The site on this target, a lysozyme inhibitor LprI family protein from unclassified Methylomonas, posed a problem of mixed chemistry. Its helices and loops exposed hydrophobic side chains among polar and charged ones, so a binder had to cover greasy patches without stranding groups that need hydrogen bonds. All structures and binding effects described here were computed, and would take experiments to confirm.

Target sequence: MRALFFASLLFSYSRILLAESNCVVPNAHYEDIACAIEAFNSVEGQLNHTYKALFESMGSEDRAKLKEAQLAWVQFRDADTAFAYASSGEEGSLGALISTNHKLDITLERIKQLKGFAMDRTN

Starting sequence of the 92-residue minibinder: DDLDPDDFTVRVKFFDGAIVEFVSKDGKTRFYFVIFENDDGELAYDVIYRSNDYIFEYSGKVAEDFDLDDPEEVKEIARELLEKVLEIIKSQ

Modelled complex:
């Protein structure tokens, strides 16, 4: 652990930009990595809320199946996000932007799927 | 001089590299570090500092060898980078 602290931290570039936020776009196509991260944080909260509500509506056997499915989906999400970064041909904040927008898109899709299960149960 | 890296809430998100988010206690000051392996196999970072209507972008290298898949190592490296960036901002 301590041996990892001998690395030097180097300054290479600096840019100072004055810009207004445009984080009003609700879908999975943000042009600003900070906005994309904030949107994903919000959508992750929505996913967790939707999942918890569905989970609590179930008996123990159904809960086990849902938990297994959600764990598999999280593994897929993380792997697919890494693939989106790799396939982008970009690095740094631009590659991170592309992959975060993809992660946001597939997370919104999962929320729709979970809400669909919830509606089926109430009908 | 008043910004202490330890006064920020920290979150880590992974893609192939890592994104480390620092948020001040009042939520108004945010730093996003994107830490990644560049084409030369070196660890590098981009930082986006956001405070109200201001955006500051900065890039550099990390010579330290660490495990990019370990959230605690990533947080520790990013906190060291934040200290450096805060000094740069303070000097401007």
């Amino acid at each position: 652990m301590r041996a990892l602290f001998f690395a030097s931290l180097l300054f290479s570039y600096s840019r100072i930009l004055l810009a207004e936020s445009n984080c009003v776009v609700p879908n999975a196509h943000y042009e600003d990595i900070a906005c994309a991260i904030e949107a994903f944080n919000s959508v992750e909260g929505q996913l967790n809320h939707t999942y918890k509500a569905l989970f609590e509506s179930m008996g123990s056997e159904d809960r086990a199946k849902l938990k297994e499915a959600q764990l598999a989906w999280v593994q897929f999400r993380d792997a697919d996000t890494a693939f989106a970064y790799a396939s982008s041909g970009e690095e740094g904040s631009l590659g991170a932007l592309i992959s975060t927008n993809h992660k946001l898109d597939i997370t919104l899709e999962r929320i729709k799927q979970l809400k669909g299960f919830a509606m089926d149960r109430t009908n | 001089d008043d910004l202490d890296p330890d006064d920020f809430t920290v979150r880590v998100k992974f893609f192939d590299g890592a994104i480390v988010e620092f948020v001040s206690k009042d939520g108004k000051t945010r730093f996003y570090f994107v830490i990644f392996e560049n084409d030369d196999g070196e660890l590098a970072y981009d930082v986006i500092y956001r405070s109200n209507d201001y955006i500051f972008e900065y890039s550099g290298k990390v010579a330290e060898d660490f495990d990019l898949d370990d959230p605690e190592e990533v947080k520790e490296i990013a906190r060291e980078l934040l200290e450096k960036v805060l000094e740069i901002i303070k000097s401007q």

Each round changed the binder's parent sequence, meaning the best design up to that point, and was compared with it.

## Round 1: Ile19Thr and Ile48Glu

Ile19Thr with Ile48Glu greatly reduced predicted binding. Binder Ile19, on strand 2, had rested against target Ile37 and Ala96, and Ile48, on strand 4, against target Ile33. The variant could not be placed reliably on the target. Making these hydrophobic contacts polar was a plausible cause, though neither change was tested alone.

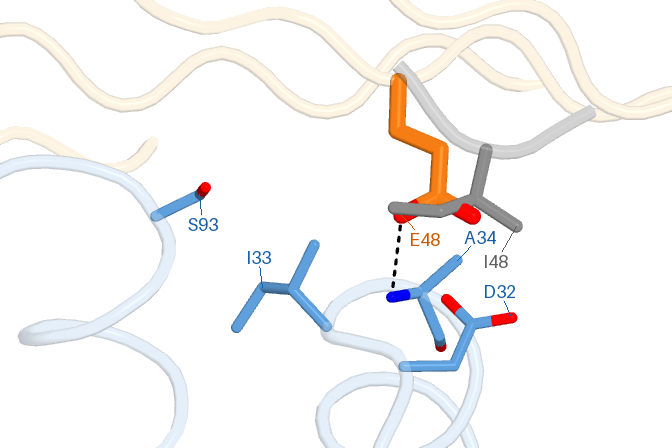
Ile48Glu near target Asp32, Ile33 and Ala34, with the old side chain gray, the new one orange and target residues blue. Each close-up shows one of several predicted models, with close polar atoms joined by dashes; some don't hold up in repeat predictions, and the text doesn't count them.

## Round 2: Asp16Gly and Gly17Val

Asp16Gly with Gly17Val came out ahead in the prediction, and both were carried forward. In this binder loop, Asp16 had lain against target Tyr85, which Gly16 only grazed. Val17 covered target Tyr85 and Ala96, where glycine had made no lasting contact. The binder shifted, and its Phe15 left those residues for target Phe40 and a backbone hydrogen bond to Ser99. The pair probably let the loop cover more hydrophobic surface.

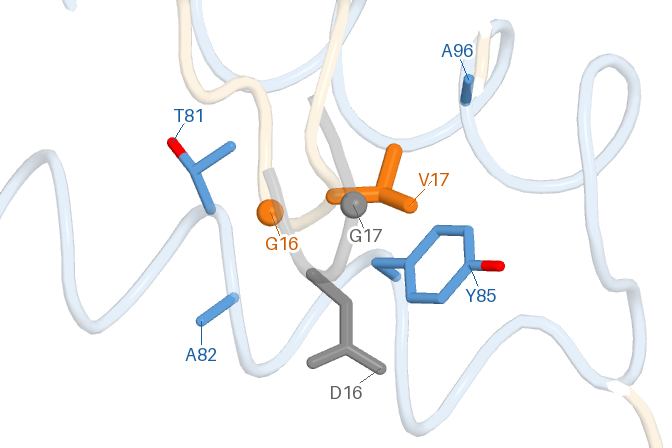
Asp16Gly and Gly17Val beside target Thr81, Ala82, Tyr85 and Ala96.

## Round 3: Lys13Tyr

Lys13Tyr was superior by the score and joined the parent sequence. On binder strand 1, lysine had formed a salt bridge with target Glu44 and a hydrogen bond to Asn41. Tyrosine gave up the bridge but still bonded to Asn41, and leaned on target Ile37 as the binder resettled. A ring with a polar tip seemed to suit this boundary between hydrophobic and polar surface.

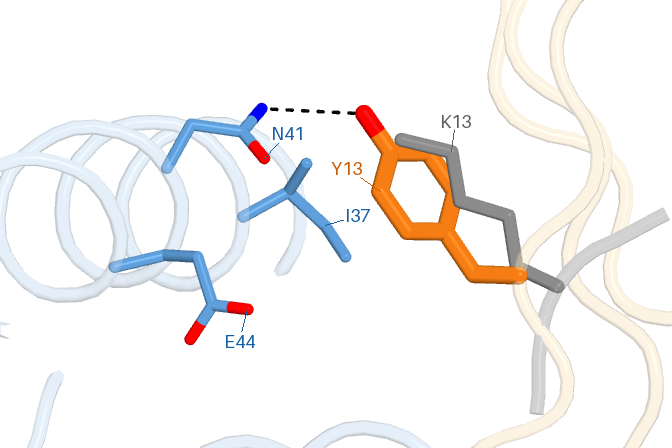
Lys13Tyr with target Ile37, Asn41 and Glu44.

## Round 4: Val17Gly and Ile55Lys

Val17Gly with Ile55Lys was predicted to diminish binding. Glycine barely reached target Tyr85 and lost Ala96, while binder Phe15 slid from target Phe40 back to Tyr85. On strand 5, position 55 exchanged target Leu18 for Leu17 and a backbone hydrogen bond to Arg15. The partial undoing of round 2's loop arrangement was the likelier cause.

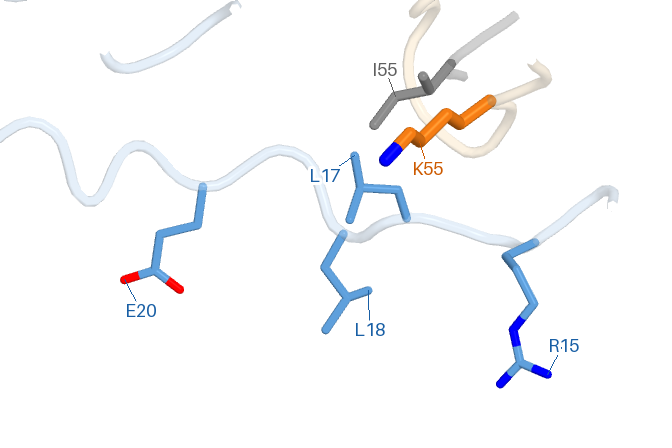
Ile55Lys near target Arg15, Leu17, Leu18 and Glu20.

## Round 5: Asp46Lys

Asp46Lys was inferior by the score. On binder strand 4, aspartate had hydrogen-bonded to the backbone and side chain of target Ser93. Lysine still touched that serine but lost the bonds, suggesting a need for a short hydrogen-bond acceptor here.

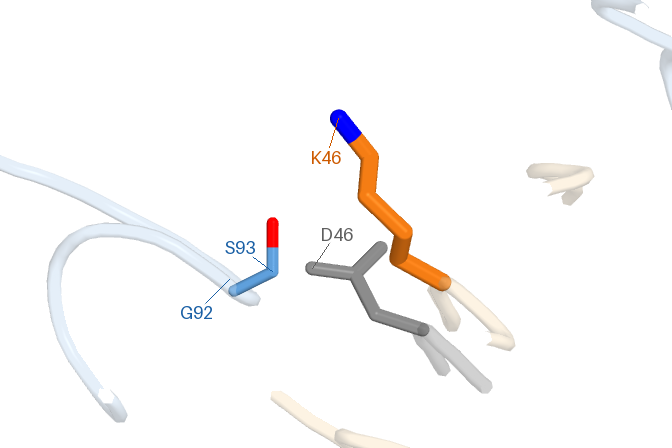
Asp46Lys beside target Gly92 and Ser93.

## Round 6: Tyr13Lys, Val34Thr and Asp46Asn

Tyr13Lys, Val34Thr and Asp46Asn together came out far behind in the prediction. Lys13 regained target Glu44 at the expense of Ile37 and Asn41. On strand 3, Val34 had covered target Gly92, Ser93 and Ala96, but the more polar threonine kept only Gly92. Asn46 bonded to the side chain of target Ser93 but no longer to its backbone. Any of these losses could have contributed.

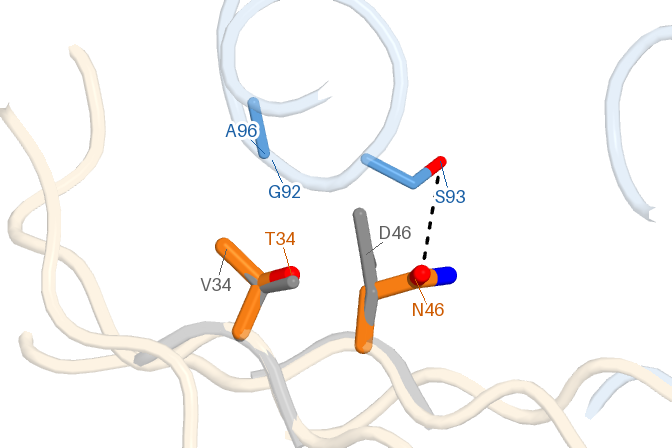
Val34Thr and Asp46Asn near target Gly92, Ser93 and Ala96, with the old binder laid onto the new pose.

## Round 7: Arg50Leu, Asn52Glu and Glu57Ser

Predicted binding was reduced by Arg50Leu, Asn52Glu and Glu57Ser. Binder Arg50, on strand 4, had paired with target Asp32 and touched Ala34, whereas leucine met target Leu18 instead. Positions 52 and 57, previously without stable contacts, only brushed the target's N-terminal stretch. The lost salt bridge was the most evident suspect.

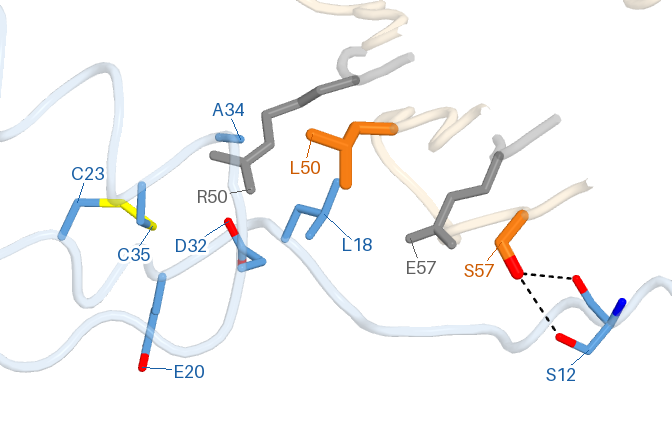
Arg50Leu and Glu57Ser with target residues including Ser12, Leu18, Asp32 and Ala34.

## Round 8: Tyr32Arg

Tyr32Arg was far inferior by the score. The tyrosine on binder strand 3 had spanned target Ile33, Ala34 and Ile37. Arginine lost Ile37, and the shifted binder also drew its Ile19 away from target Ala96 and its Ile48 from target Ile33. A flexible, charged side chain apparently could not replace a ring that fitted this hydrophobic patch.

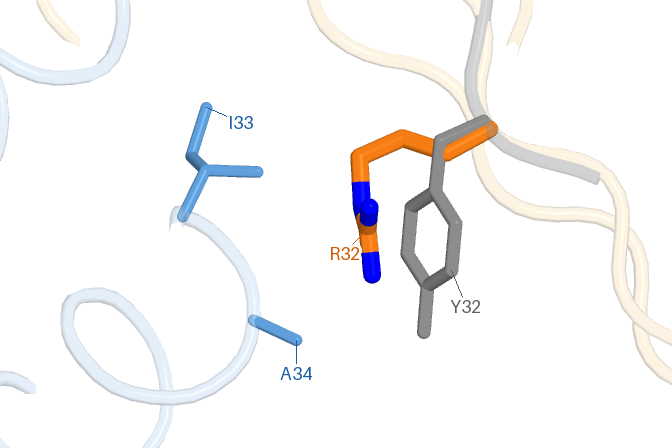
Tyr32Arg near target Ile33 and Ala34, with the old binder laid onto the new pose.

## Round 9: Gly16Ser and Ile19Leu

Gly16Ser with Ile19Leu sharply reduced predicted binding. Binder Gly16 had skimmed target Thr81, Ala82 and Tyr85, and Ile19 had sat on target Ala96. No dependable pose emerged, so contacts could not explain the result. The loop may have needed glycine's flexibility, or the strand may have needed isoleucine's particular shape.

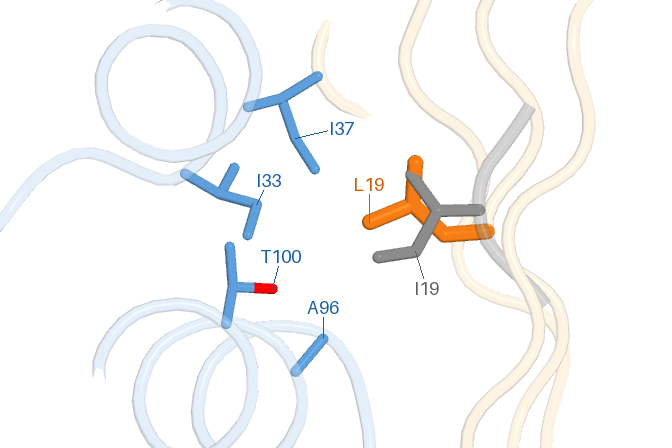
Ile19Leu among target Ile33, Ile37, Ala96 and Thr100.

## Round 10: Asp53Glu, Ile55Glu and Glu57Asp

Asp53Glu, Ile55Glu and Glu57Asp left predicted binding about unchanged, and the parent sequence stood. Position 53 lost its faint contact with target Leu17 and Leu18, Glu55 merely grazed the Leu18 that isoleucine had pressed against, and position 57 stayed free. This edge of the binder appeared to contribute little.

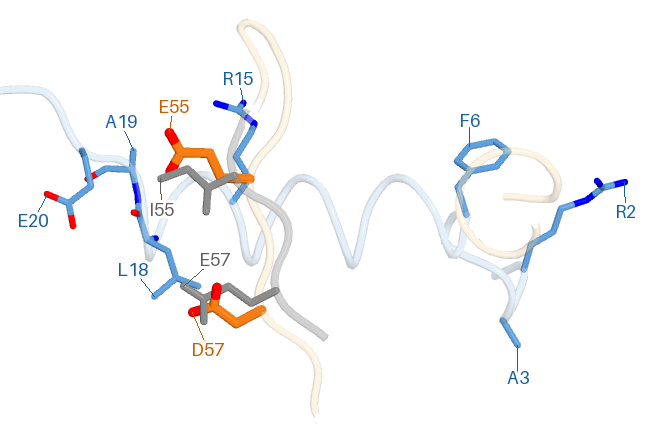
Ile55Glu and Glu57Asp near target residues including Arg15, Leu18 and Glu20.

## Round 11: Phe15Arg, Val17Ala and Tyr32Trp

Phe15Arg, Val17Ala and Tyr32Trp were predicted to diminish binding greatly. Arg15 kept phenylalanine's contacts with target Phe40, Thr100 and Lys103, but brought a positive charge close to that lysine. The smaller Ala17 lost target Ala96, and the bulkier Trp32 lost target Ile33. Repulsion and poorer fit may both have mattered.

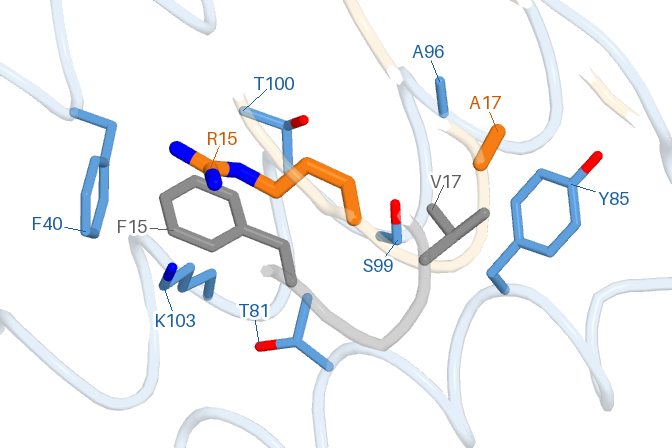
Phe15Arg and Val17Ala with target residues including Phe40, Tyr85, Ala96 and Lys103.

## Round 12: Phe36Tyr

Phe36Tyr came out level in the prediction and was not kept. Either ring on binder strand 3 lay against target Glu91 and Gly92, and the added hydroxyl found no evident partner.

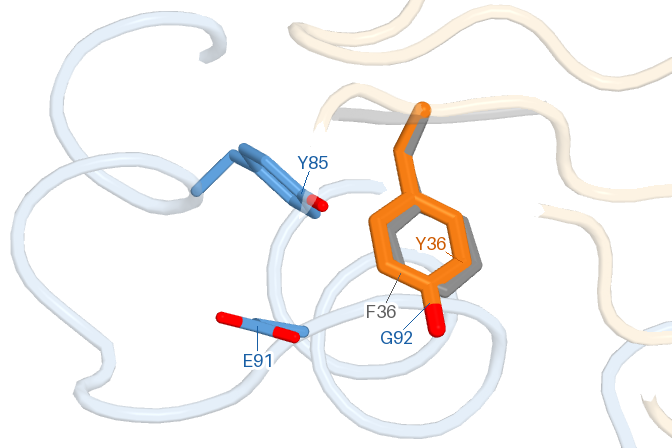
Phe36Tyr beside target Tyr85, Glu91 and Gly92.

## Round 13: Asn52Glu

With Asn52Glu alone, predicted binding was essentially unchanged, so asparagine stayed. This binder loop position went from no lasting contact to glancing ones with target Ala19 and Glu20. The result suggested that round 7's decline came from its other changes.

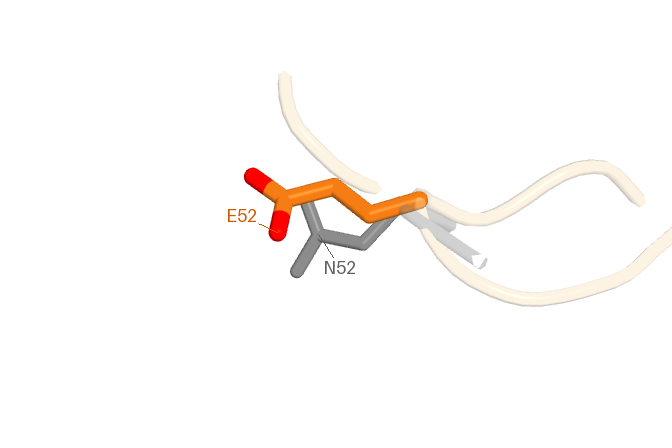
Asn52Glu, with no target residue close enough to be drawn.

## Round 14: Phe15Ser and Asp53Tyr

Phe15Ser with Asp53Tyr came out behind in the prediction. Serine kept the backbone hydrogen bond to target Ser99 and added one to Thr100, but no longer reached target Phe40 or Lys103. Tyr53, like the aspartate, hardly met the target. The new polar contact probably did not make up for the missing ring.

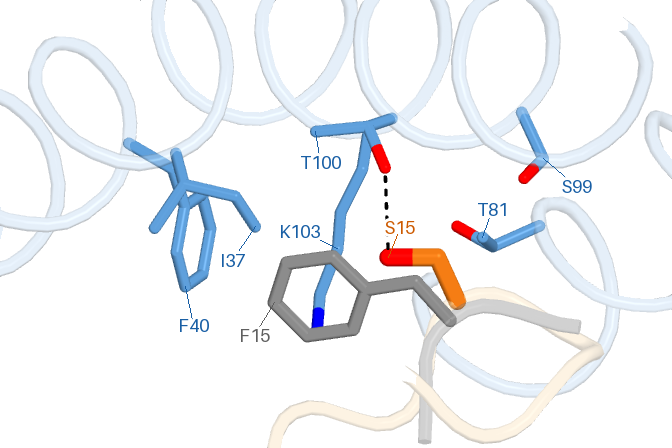
Phe15Ser near target Phe40, Ser99, Thr100 and Lys103.

## Round 15: Phe15Gln, Val17Phe and Arg50Asn

The combination of Phe15Gln, Val17Phe and Arg50Asn was far inferior by the score. Gln15 abandoned target Phe40, Ser99, Thr100 and Lys103 for Thr81, and Asn50 lost the salt bridge to target Asp32. Phe17 retained valine's contacts and added target Ser99, but its bulk may have helped displace the binder. The separate effects were unresolved.

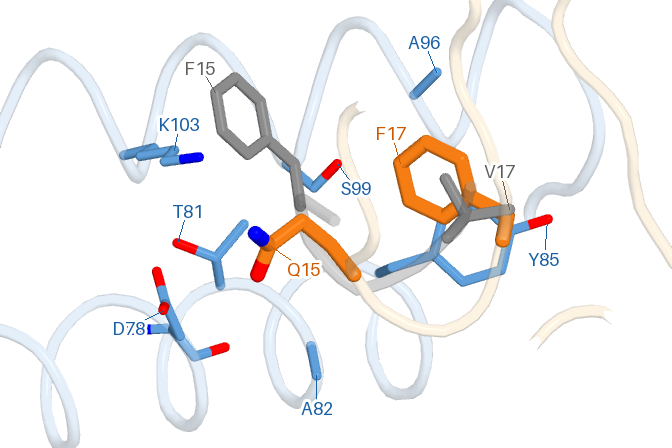
Phe15Gln and Val17Phe with target residues including Thr81, Tyr85, Ala96 and Ser99.

## Round 16: Tyr13Glu, Asp39Asn and Glu57Leu

Predicted binding was much reduced with Tyr13Glu, Asp39Asn and Glu57Leu. Glu13 lost target Ile37 and Asn41, pairing with Lys103 but sitting near the like charge of Glu44. Binder Phe15 also slipped off target Phe40. Asn39 removed a repulsion with target Glu91 and added a hydrogen bond to it, while the formerly free position 57 grazed target Arg15. Position 13 seemed the main liability.

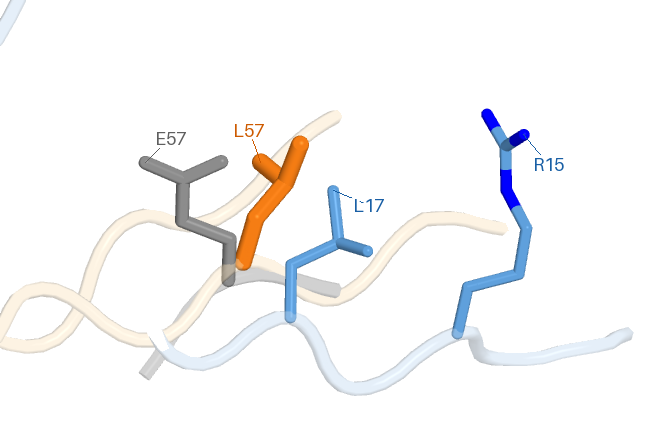
Glu57Leu near target Arg15 and Leu17, with the old binder laid onto the new pose.

## Round 17: Glu57Leu

Glu57Leu alone was roughly equal by the score and was set aside. Although the pose moved, this strand 5 position gained only fleeting contact with target Ala7 and Ser8. It was therefore unlikely to have caused round 16's decline.

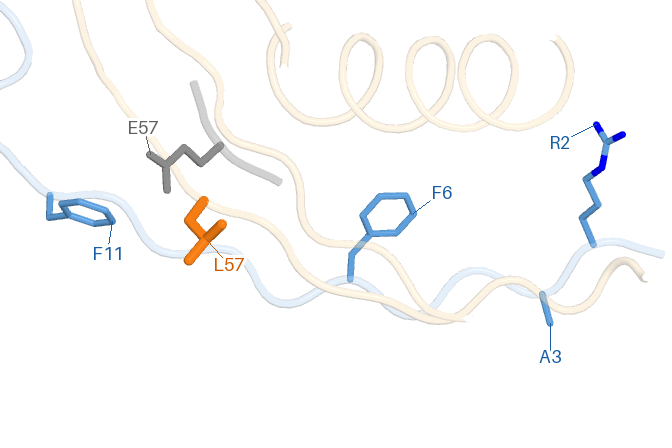
Glu57Leu with target Arg2, Ala3, Phe6 and Phe11.

## Round 18: Phe31Leu, Asp39Lys and Ile48Leu

Phe31Leu, Asp39Lys and Ile48Leu were predicted to boost binding, and all entered the parent sequence. In the binder loop, Lys39 kept the backbone hydrogen bond to target Glu91 and lay against that residue, without aspartate's repulsion. Leu48 extended isoleucine's contact with target Ile33 to Asp32 and Ala34. Position 31 had no stable target contact before or after. Charge relief and broader packing were both plausible contributors, but neither was isolated.

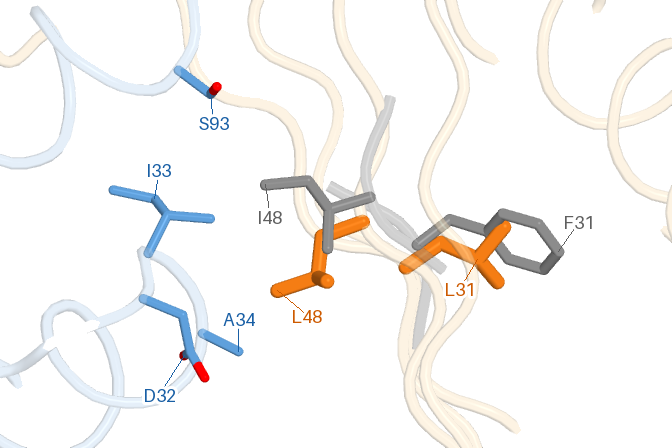
Ile48Leu and Phe31Leu, with target Asp32, Ile33, Ala34 and Ser93.

## Round 19: Phe36His and Asn38His

Phe36His with Asn38His left predicted binding much the same, and neither was retained. On binder strand 3, His36 covered target Glu91 and Gly92 as phenylalanine had. His38 turned a marginal contact with Glu91 into a hydrogen bond, which may have been little better than bonding to water.

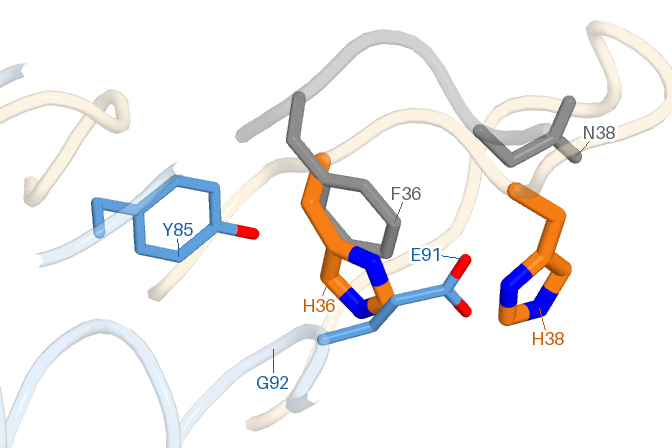
Phe36His and Asn38His beside target Tyr85, Glu91 and Gly92.

## The resulting design

The best design came from round 18 and carried Lys13Tyr, Asp16Gly, Gly17Val, Phe31Leu, Asp39Lys and Ile48Leu. It came out far ahead of the start in the prediction, with a confidently modelled interface.

Final sequence: DDLDPDDFTVRVYFFGVAIVEFVSKDGKTRLYFVIFENKDGELAYDVLYRSNDYIFEYSGKVAEDFDLDDPEEVKEIARELLEKVLEIIKSQ

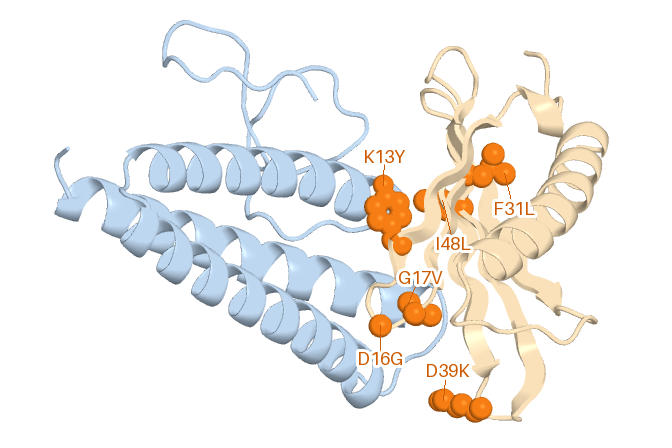
The whole final complex, with the target pale blue, the binder pale orange and side chains that differ from the start as orange spheres.

## What the target wanted

The predictions favored hydrophobic coverage of the target's helices. Single changes supported binder Tyr32 across target Ile33, Ala34 and Ile37, Tyr13 between target Ile37 and Asn41, and Asp46 as an acceptor for target Ser93.

Combined changes pointed, less firmly, to an aromatic Phe15 against target Phe40, and to a flexible Gly16 followed by a compact Val17 over target Tyr85 and Ala96. They also favored aliphatic side chains at binder positions 19, 34 and 48 (isoleucine, valine and leucine), and lysine at 39 beside target Glu91. Binder Arg50 seemed worth keeping, although its salt bridge was not among the final contacts. Position 36 accepted each ring tried, and positions 52, 53, 55 and 57 appeared to matter little.

The predictions argued against putting polar or charged side chains on the hydrophobic patches, placing like charges near target Glu44, Glu91 or Lys103, and assuming that a residue of similar chemistry would fit at binder positions 17, 19 or 32.